# Side-chain changes in a nanobody against a Pseudomonas MerR family regulator

The target is a MerR family transcriptional regulator from Pseudomonas, possibly just one domain of it.

Target sequence: MLTIGQMARCHGLTTKTLRHYDSIGLFTPALTGQDNGYRYYKPEQIGTLGRIVWLRQLGVGLEEIAGWRTAVRCTVC

Starting nanobody, numbered sequentially along the chain: EVQLVESGGGVVQPGGSLRLSCVASRIIISLHIMAWYRQTPGNQRDWLATIFRGGPTIYADSVKGRFTVSRDNAKNTVYLQMNSLRPEDTALYYCRDEFFDYWGQGTLVTVSS

Co-folded model of the target and the binder:
């Protein structure tokens, strides 16, 4: 498991940004500690966050990125 | 098409060292997040190490202090230096581009006396 600090630092983000991504459902931790609410991520999530960061650097808005992820899920509906 | 070609696997005694290479084509590895995984028969692929675009590295606890990931941008190559090898490190080792979700074919490492 990776901490929020590790994920943020390795991607050049702040922990505030990752907490914001969690709050809007864009990128959520794999596990949240029930006792302390501490956020943990799986290594499999590294690529997902990397793609979000890349799209943001190209100027894609958060709402558009979130809509893209939803549309991909809908191909299964 | 993107290709990742791993090499450097072989047979080594316990306590020995190996350096694996992953040569990439059609991508610039310095702009990507690159990772090493390994797999034993009947098991899922296990994450080992990641090297990020800016140079930060992160390791699985099972290999931290023994394995080092690095890259040579001039050669478009990612390395995995494996030290203090143990029999449980015996596996097929894969290089992965996390951004495109592309995998190499793997290189076999056997740690045996």
């Amino acid at each position: 498991m990776l901490t929020i600090g590790q994920m943020a630092r390795c991607h050049g983000l702040t922990t505030k940004t990752l907490r914001h991504y969690d709050s809007i459902g864009l990128f959520t931790p794999a596990l949240t500690g029930q006792d302390n609410g501490y956020r943990y991520y799986k290594p499999e999530q590294i690529g997902t966050l990397g793609r979000i960061v890349w799209l943001r650097q190209l100027g894609v808005g958060l709402e558009e990125i979130a809509g893209w992820r939803t549309a991909v899920r809908c191909t299964v509906c | 098409e993107v290709q990742l070609v791993e090499s450097g696997g072989g047979v080594v005694q316990p306590g020995g060292s190996l350096r694996l290479s992953c040569v990439a084509s059609r991508i610039i590895i310095s702009l990507h997040i690159m990772a090493w995984y390994r797999q034993t028969p009947g098991n899922q692929r296990d994450w080992l190490a990641t090297i990020f675009r800016g140079g930060p590295t992160i390791y699985a606890d099972s290999v931290k202090g023994r394995f080092t990931v690095s890259r040579d941008n001039a050669k478009n190559t990612v390395y995995l230096q494996m030290n203090s090898l143990r029999p449980e490190d015996t596996a097929l080792y894969y290089c992965r581009d996390e951004f495109f979700d592309y995998w190499g074919q793997g290189t076999l490492v056997t740690v045996s006396s």

All structures and binding effects described here are computed, not measured.

1. Owing to Phe52→Leu + Phe99→Tyr, the complex is predicted to weaken relative to the starting design, which serves as the template. In the template, Phe52 of CDR2 rests against the target's Cys10, His11 and Ile46. Phe99 of CDR3 lies against target Arg51 and Trp54 and makes a backbone hydrogen bond to that arginine. The variant has no reliable binding pose. Either the lost ring at 52 or the added hydroxyl at 99 could be responsible, so the template is kept.

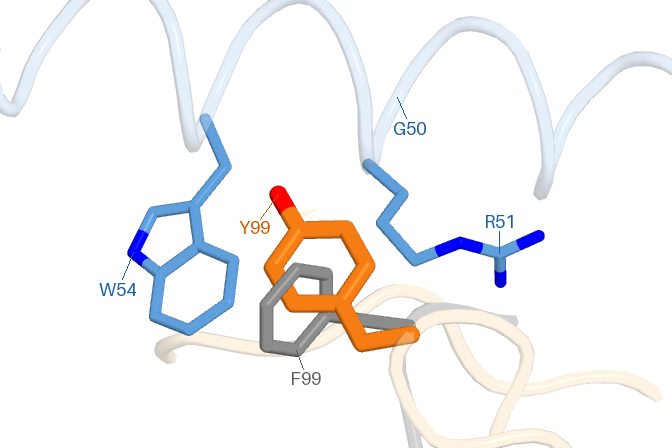
Phe99→Tyr beside target Gly50, Arg51 and Trp54, with the old side chain in gray, the new one in orange and target residues in blue. Dashes in these pictures mark polar contacts in a single prediction; the discussion ignores those that don't recur across predictions.

2. Once Thr50→Ile + Arg53→His is made in CDR2, the modelled interaction with the target is undermined. Thr50 originally touches target Ile46, while Arg53 only grazes the target's Gly50, Val53, Trp54 and Gln57. The variant cannot be placed with confidence. Thr50 is the more likely culprit, given its firmer contact, but paired changes cannot establish that. Neither is kept.

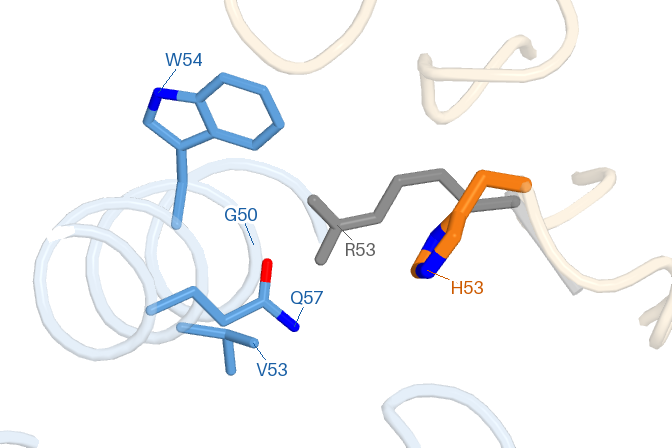
Arg53→His, overlaid on the template's pose, near target Gly50, Val53, Trp54 and Gln57.

3. For Leu31→Asp, the predicted outcome is essentially no change in affinity. This CDR1 leucine merely brushes target Trp54, and the aspartate has no lasting contact. Elsewhere, the binder's Arg53 gains a hydrogen bond to target Gln57. Tolerance of a swap from hydrophobic to charged suggests that position 31 lies outside the core of the interface. The template stays.

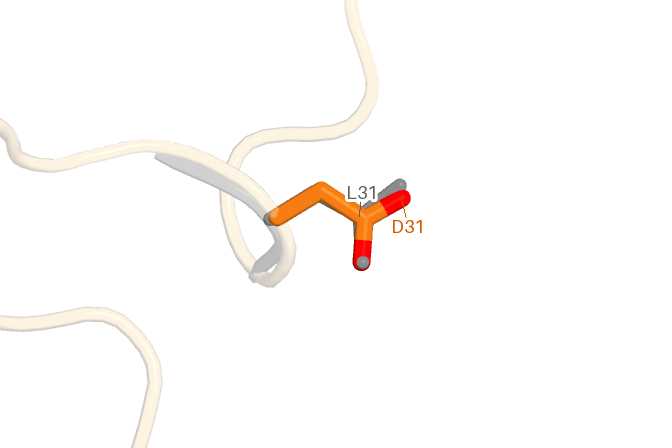
Leu31→Asp, with no target residue near enough to be drawn.

4. With Thr50→Leu, predicted binding deteriorates relative to the template. Threonine sits against target Ile46, and with leucine no dependable pose emerges. A hydrophobic side chain might seem a natural partner for isoleucine, but leucine is larger than threonine and lacks its hydroxyl. The site may have little spare room, or the hydroxyl may help shape the binder. Thr50 is retained.

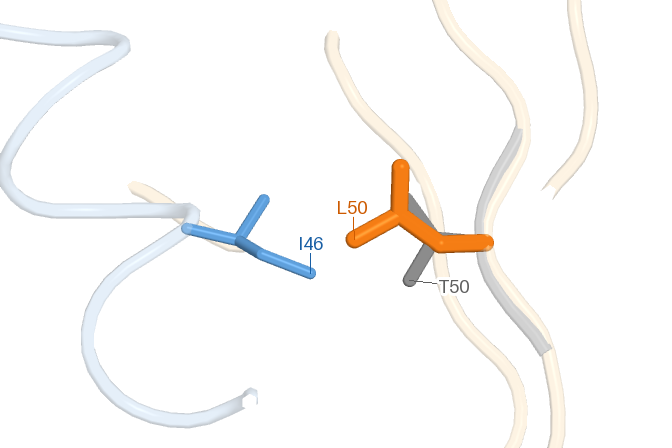
Thr50→Leu, overlaid on the template's pose, next to target Ile46.

5. Thr50→Ile + Pro56→Asn is evaluated for its effect on binding, and the computed call is unfavorable. These CDR2 residues contact target Ile46 and Cys10, respectively, in the template, whereas the variant has no trustworthy pose. Asparagine is more polar and flexible than proline and could contribute. However, variants 2, 4 and 5 all enlarge position 50 and remove its hydroxyl, which points to a shared cause. Both changes are dropped.

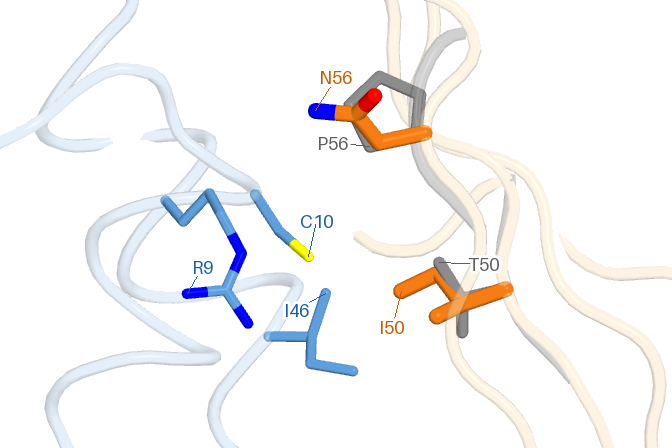
Thr50→Ile + Pro56→Asn, overlaid on the template's pose, with target Arg9, Cys10 and Ile46.

6. Owing to Ile33→Val, the modelled complex weakens. Ile33, in CDR1, makes only glancing contact with target His11, Ile46 and Gly50, yet removing a single carbon leaves the binding pose uncertain. Such light contacts do not readily explain the loss, although the residue may support neighboring side chains. Isoleucine stays.

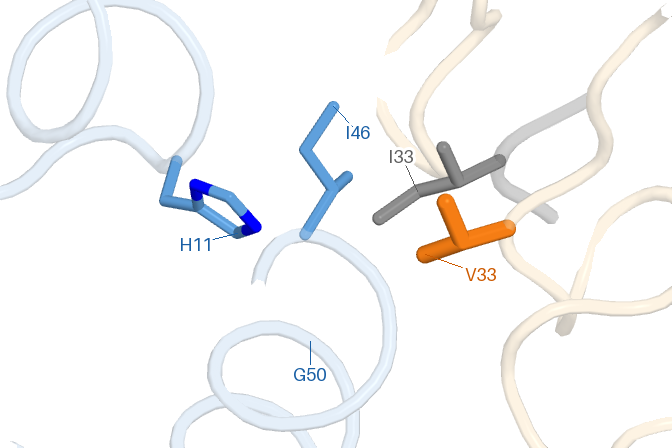
Ile33→Val near target His11, Ile46 and Gly50.

7. Once Ile33→Thr is made, the interaction is predicted to suffer. Threonine keeps the branching of isoleucine but is shorter and polar, and the light touch on target His11, Ile46 and Gly50 gives way to an unreliable pose. Since nonpolar valine also loses, reduced size is a better common explanation than polarity. The template is unchanged.

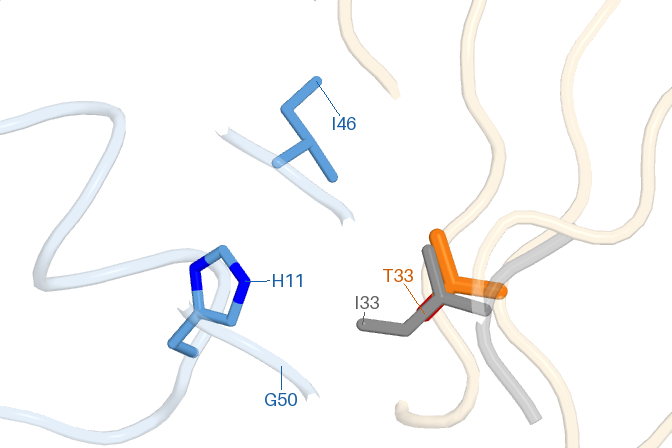
Ile33→Thr alongside target His11, Ile46 and Gly50.

8. For Phe52→Tyr, the prediction is a loss of affinity. Tyrosine preserves the ring that lies against target Cys10, His11 and Ile46, adding only a hydroxyl, but the variant finds no convincing pose. The ring's tip may occupy a snug, nonpolar space where a hydroxyl lacks room or a hydrogen-bond partner. Phe52 is kept.

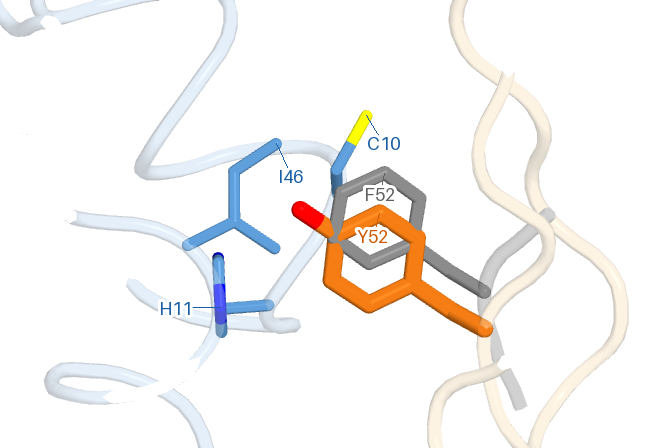
Phe52→Tyr with target Cys10, His11 and Ile46.

9. With Arg53→Thr, computed binding persists much as in the template. The long, charged arginine skims the target's Gly50, Val53, Trp54 and Gln57, while the short threonine makes no steady contact. Arginine therefore appears dispensable here, which adds to the suspicion against Thr50→Ile in variant 2. With nothing gained, the change is not carried forward.

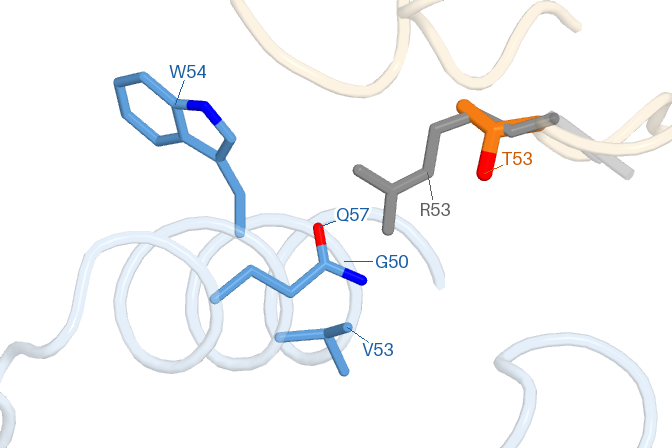
Arg53→Thr near target Gly50, Val53, Trp54 and Gln57.

10. Phe52→Met is evaluated, and the predicted effect on binding is unfavorable. In place of the ring's contacts with target Cys10, His11 and Ile46, there is no well-defined pose. Methionine is hydrophobic, but it is slender and flexible, so this patch seems to need a particular shape as well as a nonpolar surface. The template stands.

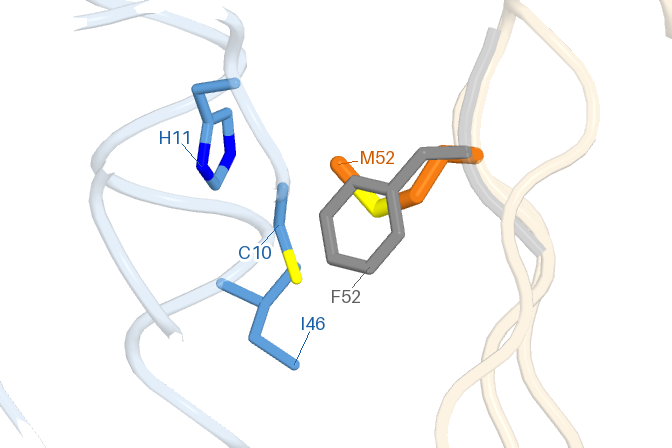
Phe52→Met with target Cys10, His11 and Ile46.

11. Owing to Glu98→Met, the complex is predicted to strengthen. This CDR3 glutamate contributes only a backbone hydrogen bond to target Arg51. Methionine keeps that bond and also packs against target Ile46. Nearby, the binder's Ile33 settles onto Ile46 and its Phe99 onto target Gly50. Although an acid near an arginine looks attractive, no salt bridge is seen, and a nonpolar side chain probably suits the surroundings of Ile46 better. This variant becomes the template.

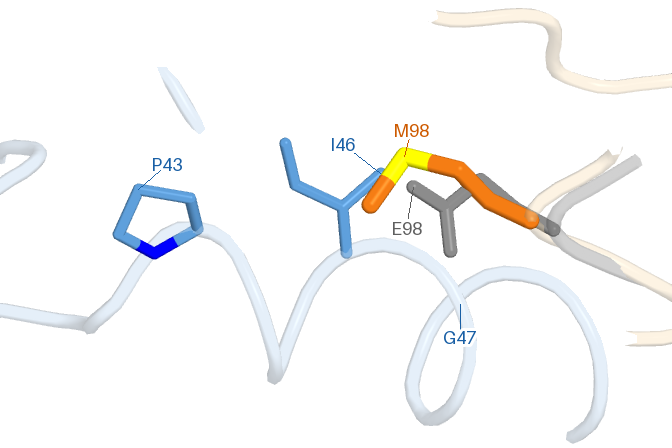
Glu98→Met beside target Pro43, Ile46 and Gly47.

12. Once Phe99→Leu is made, the modelled interaction is strengthened. Leucine preserves the packing on target Gly50 and Arg51 and the backbone hydrogen bond to Arg51, but gives up Trp54. The binder's neighboring Phe100 takes over that tryptophan, while Ile33 loses its packing on target Ile46. A smaller residue at 99 may fit closely against the helix at Gly50 while leaving room for the adjacent ring to reach Trp54. Leu99 joins Met98 in the template.

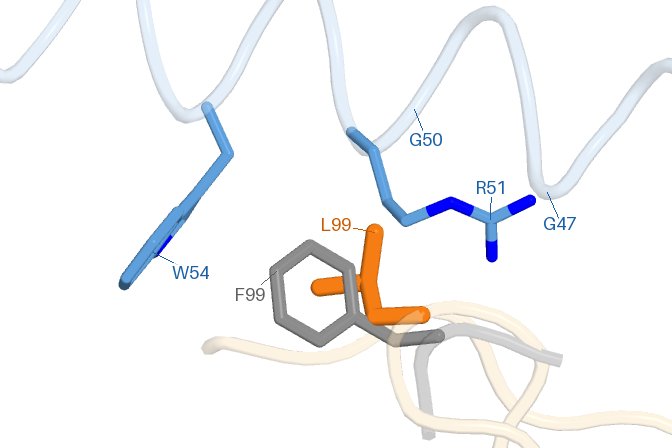
Phe99→Leu with target Gly47, Gly50, Arg51 and Trp54.

13. For Arg53→Gln + Ile58→Leu, both in CDR2, the predicted outcome is a gain of affinity. In the current template, Arg53 hydrogen-bonds to target Gln57, whereas its replacement has no persistent contact. Ile58 reaches only target Leu2, but leucine, which branches farther from the backbone, also touches Gln6 and Cys10. That broader packing is a plausible source of the gain, although neither change is tested alone. Both enter the template.

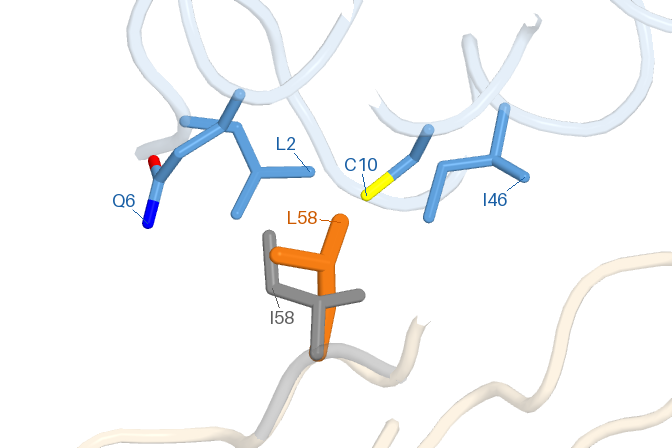
Ile58→Leu among target Leu2, Gln6, Cys10 and Ile46.

14. With Phe52→His, predicted binding deteriorates sharply. Histidine still lies against target Cys10 and His11, and even adds hydrogen bonds to the Cys10 backbone and to His11, but the contact with Ile46 disappears. The binder's Leu58 picks up Ile46 and loses target Leu2. The new bonds apparently cannot repay the cost of placing a polar ring where a hydrophobic one fitted. The template keeps Phe52.

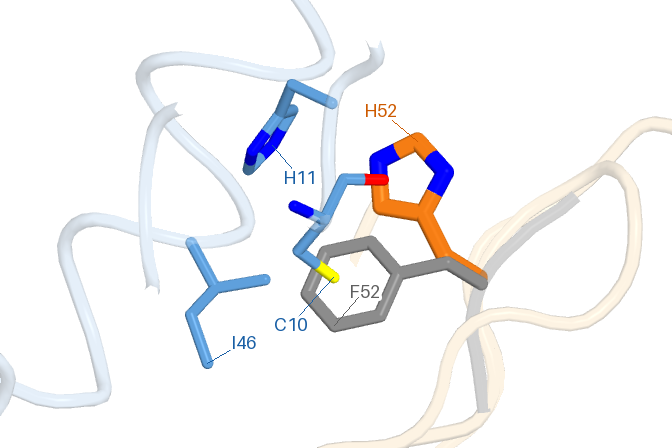
Phe52→His with target Cys10, His11 and Ile46.

15. Pro56→Asn is evaluated on its own, and the computed call is neutral. Asparagine rests on target Cys10 just as proline does, so the rigid proline ring seems unnecessary for this contact. This also points toward Thr50→Ile as the problem in variant 5, although the template has changed since then. Pro56 remains.

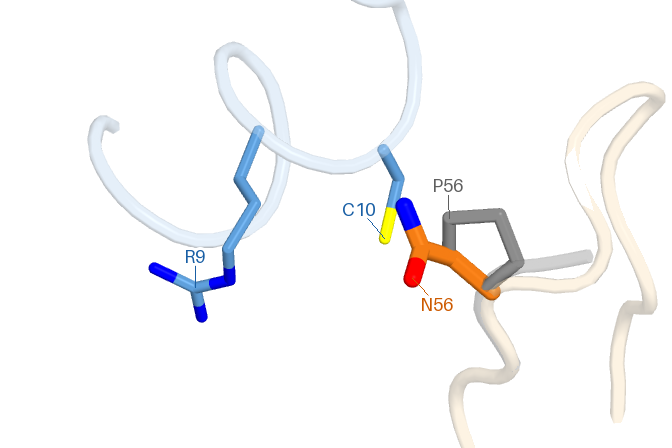
Pro56→Asn beside target Arg9 and Cys10.

16. Owing to Phe52→Leu, now made alone, the modelled complex weakens. Leucine maintains contact with target Cys10 and His11 but falls short of Ile46. As in variant 14, the binder's Leu58 gains Ile46 at the expense of target Leu2. Because leucine is nonpolar, the loss suggests that the reach and flat shape of phenylalanine matter too. This change may thus have contributed to the result of variant 1, and it is not adopted.

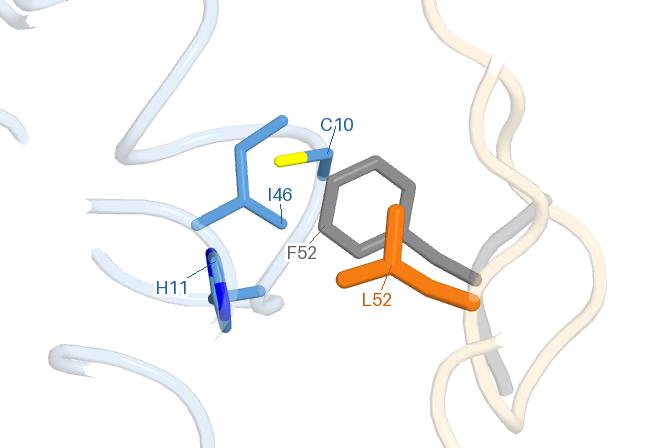
Phe52→Leu with target Cys10, His11 and Ile46.

17. Once Phe52→Gly is made, the predicted interaction is undermined. With no side chain, position 52 loses target His11 and Ile46 and scarcely reaches Cys10. The binder's Pro56 gains a contact with target Arg9, evidently too little to compensate. Glycine fares less badly than histidine, suggesting that a poorly matched polar group can cost more here than an empty space. The template is retained.

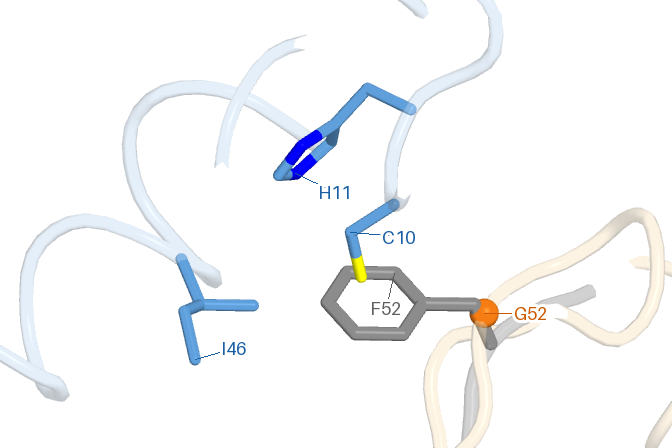
Phe52→Gly with target Cys10, His11 and Ile46.

The best design overall is variant 13, which carries Arg53→Gln + Ile58→Leu + Glu98→Met + Phe99→Leu. It is predicted to bind far better than the starting design, and its interface is modelled with confidence.

Final sequence: EVQLVESGGGVVQPGGSLRLSCVASRIIISLHIMAWYRQTPGNQRDWLATIFQGGPTLYADSVKGRFTVSRDNAKNTVYLQMNSLRPEDTALYYCRDMLFDYWGQGTLVTVSS

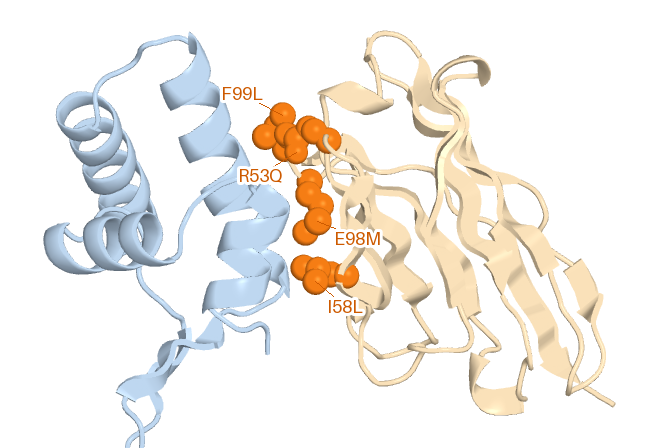
The whole final complex, with the target in pale blue, the binder in pale orange and side chains that differ from the start as orange spheres.

Against this target, the predictions favor closely fitted, mostly nonpolar side chains on a largely helical surface. Target Ile46 is the hub, contacted by the binder's Thr50, Phe52, Met98 and framework Trp47. That tryptophan, which is never varied, also touches target Leu2 and Pro43. Position 52 calls for phenylalanine, the only residue tried there that is seen to span target Cys10, His11 and Ile46. Position 50 does best as the small threonine, and position 33 as the full-length isoleucine.

In CDR3, the models prefer methionine to glutamate at 98 and leucine to phenylalanine at 99. Both keep their backbone hydrogen bonds to target Arg51, while Phe100 covers target Trp54. At the other side of the site, Leu58 extends across target Leu2, Gln6 and Cys10, though its benefit is seen only together with Gln53. Binder positions 31, 53 and 56 appear more forgiving, each accepting a polar replacement.

The predictions argue against enlarging position 50, shortening position 33, or putting a smaller, more flexible or more polar residue at 52. They also caution against trading hydrophobic contact with target Ile46 for extra hydrogen bonds.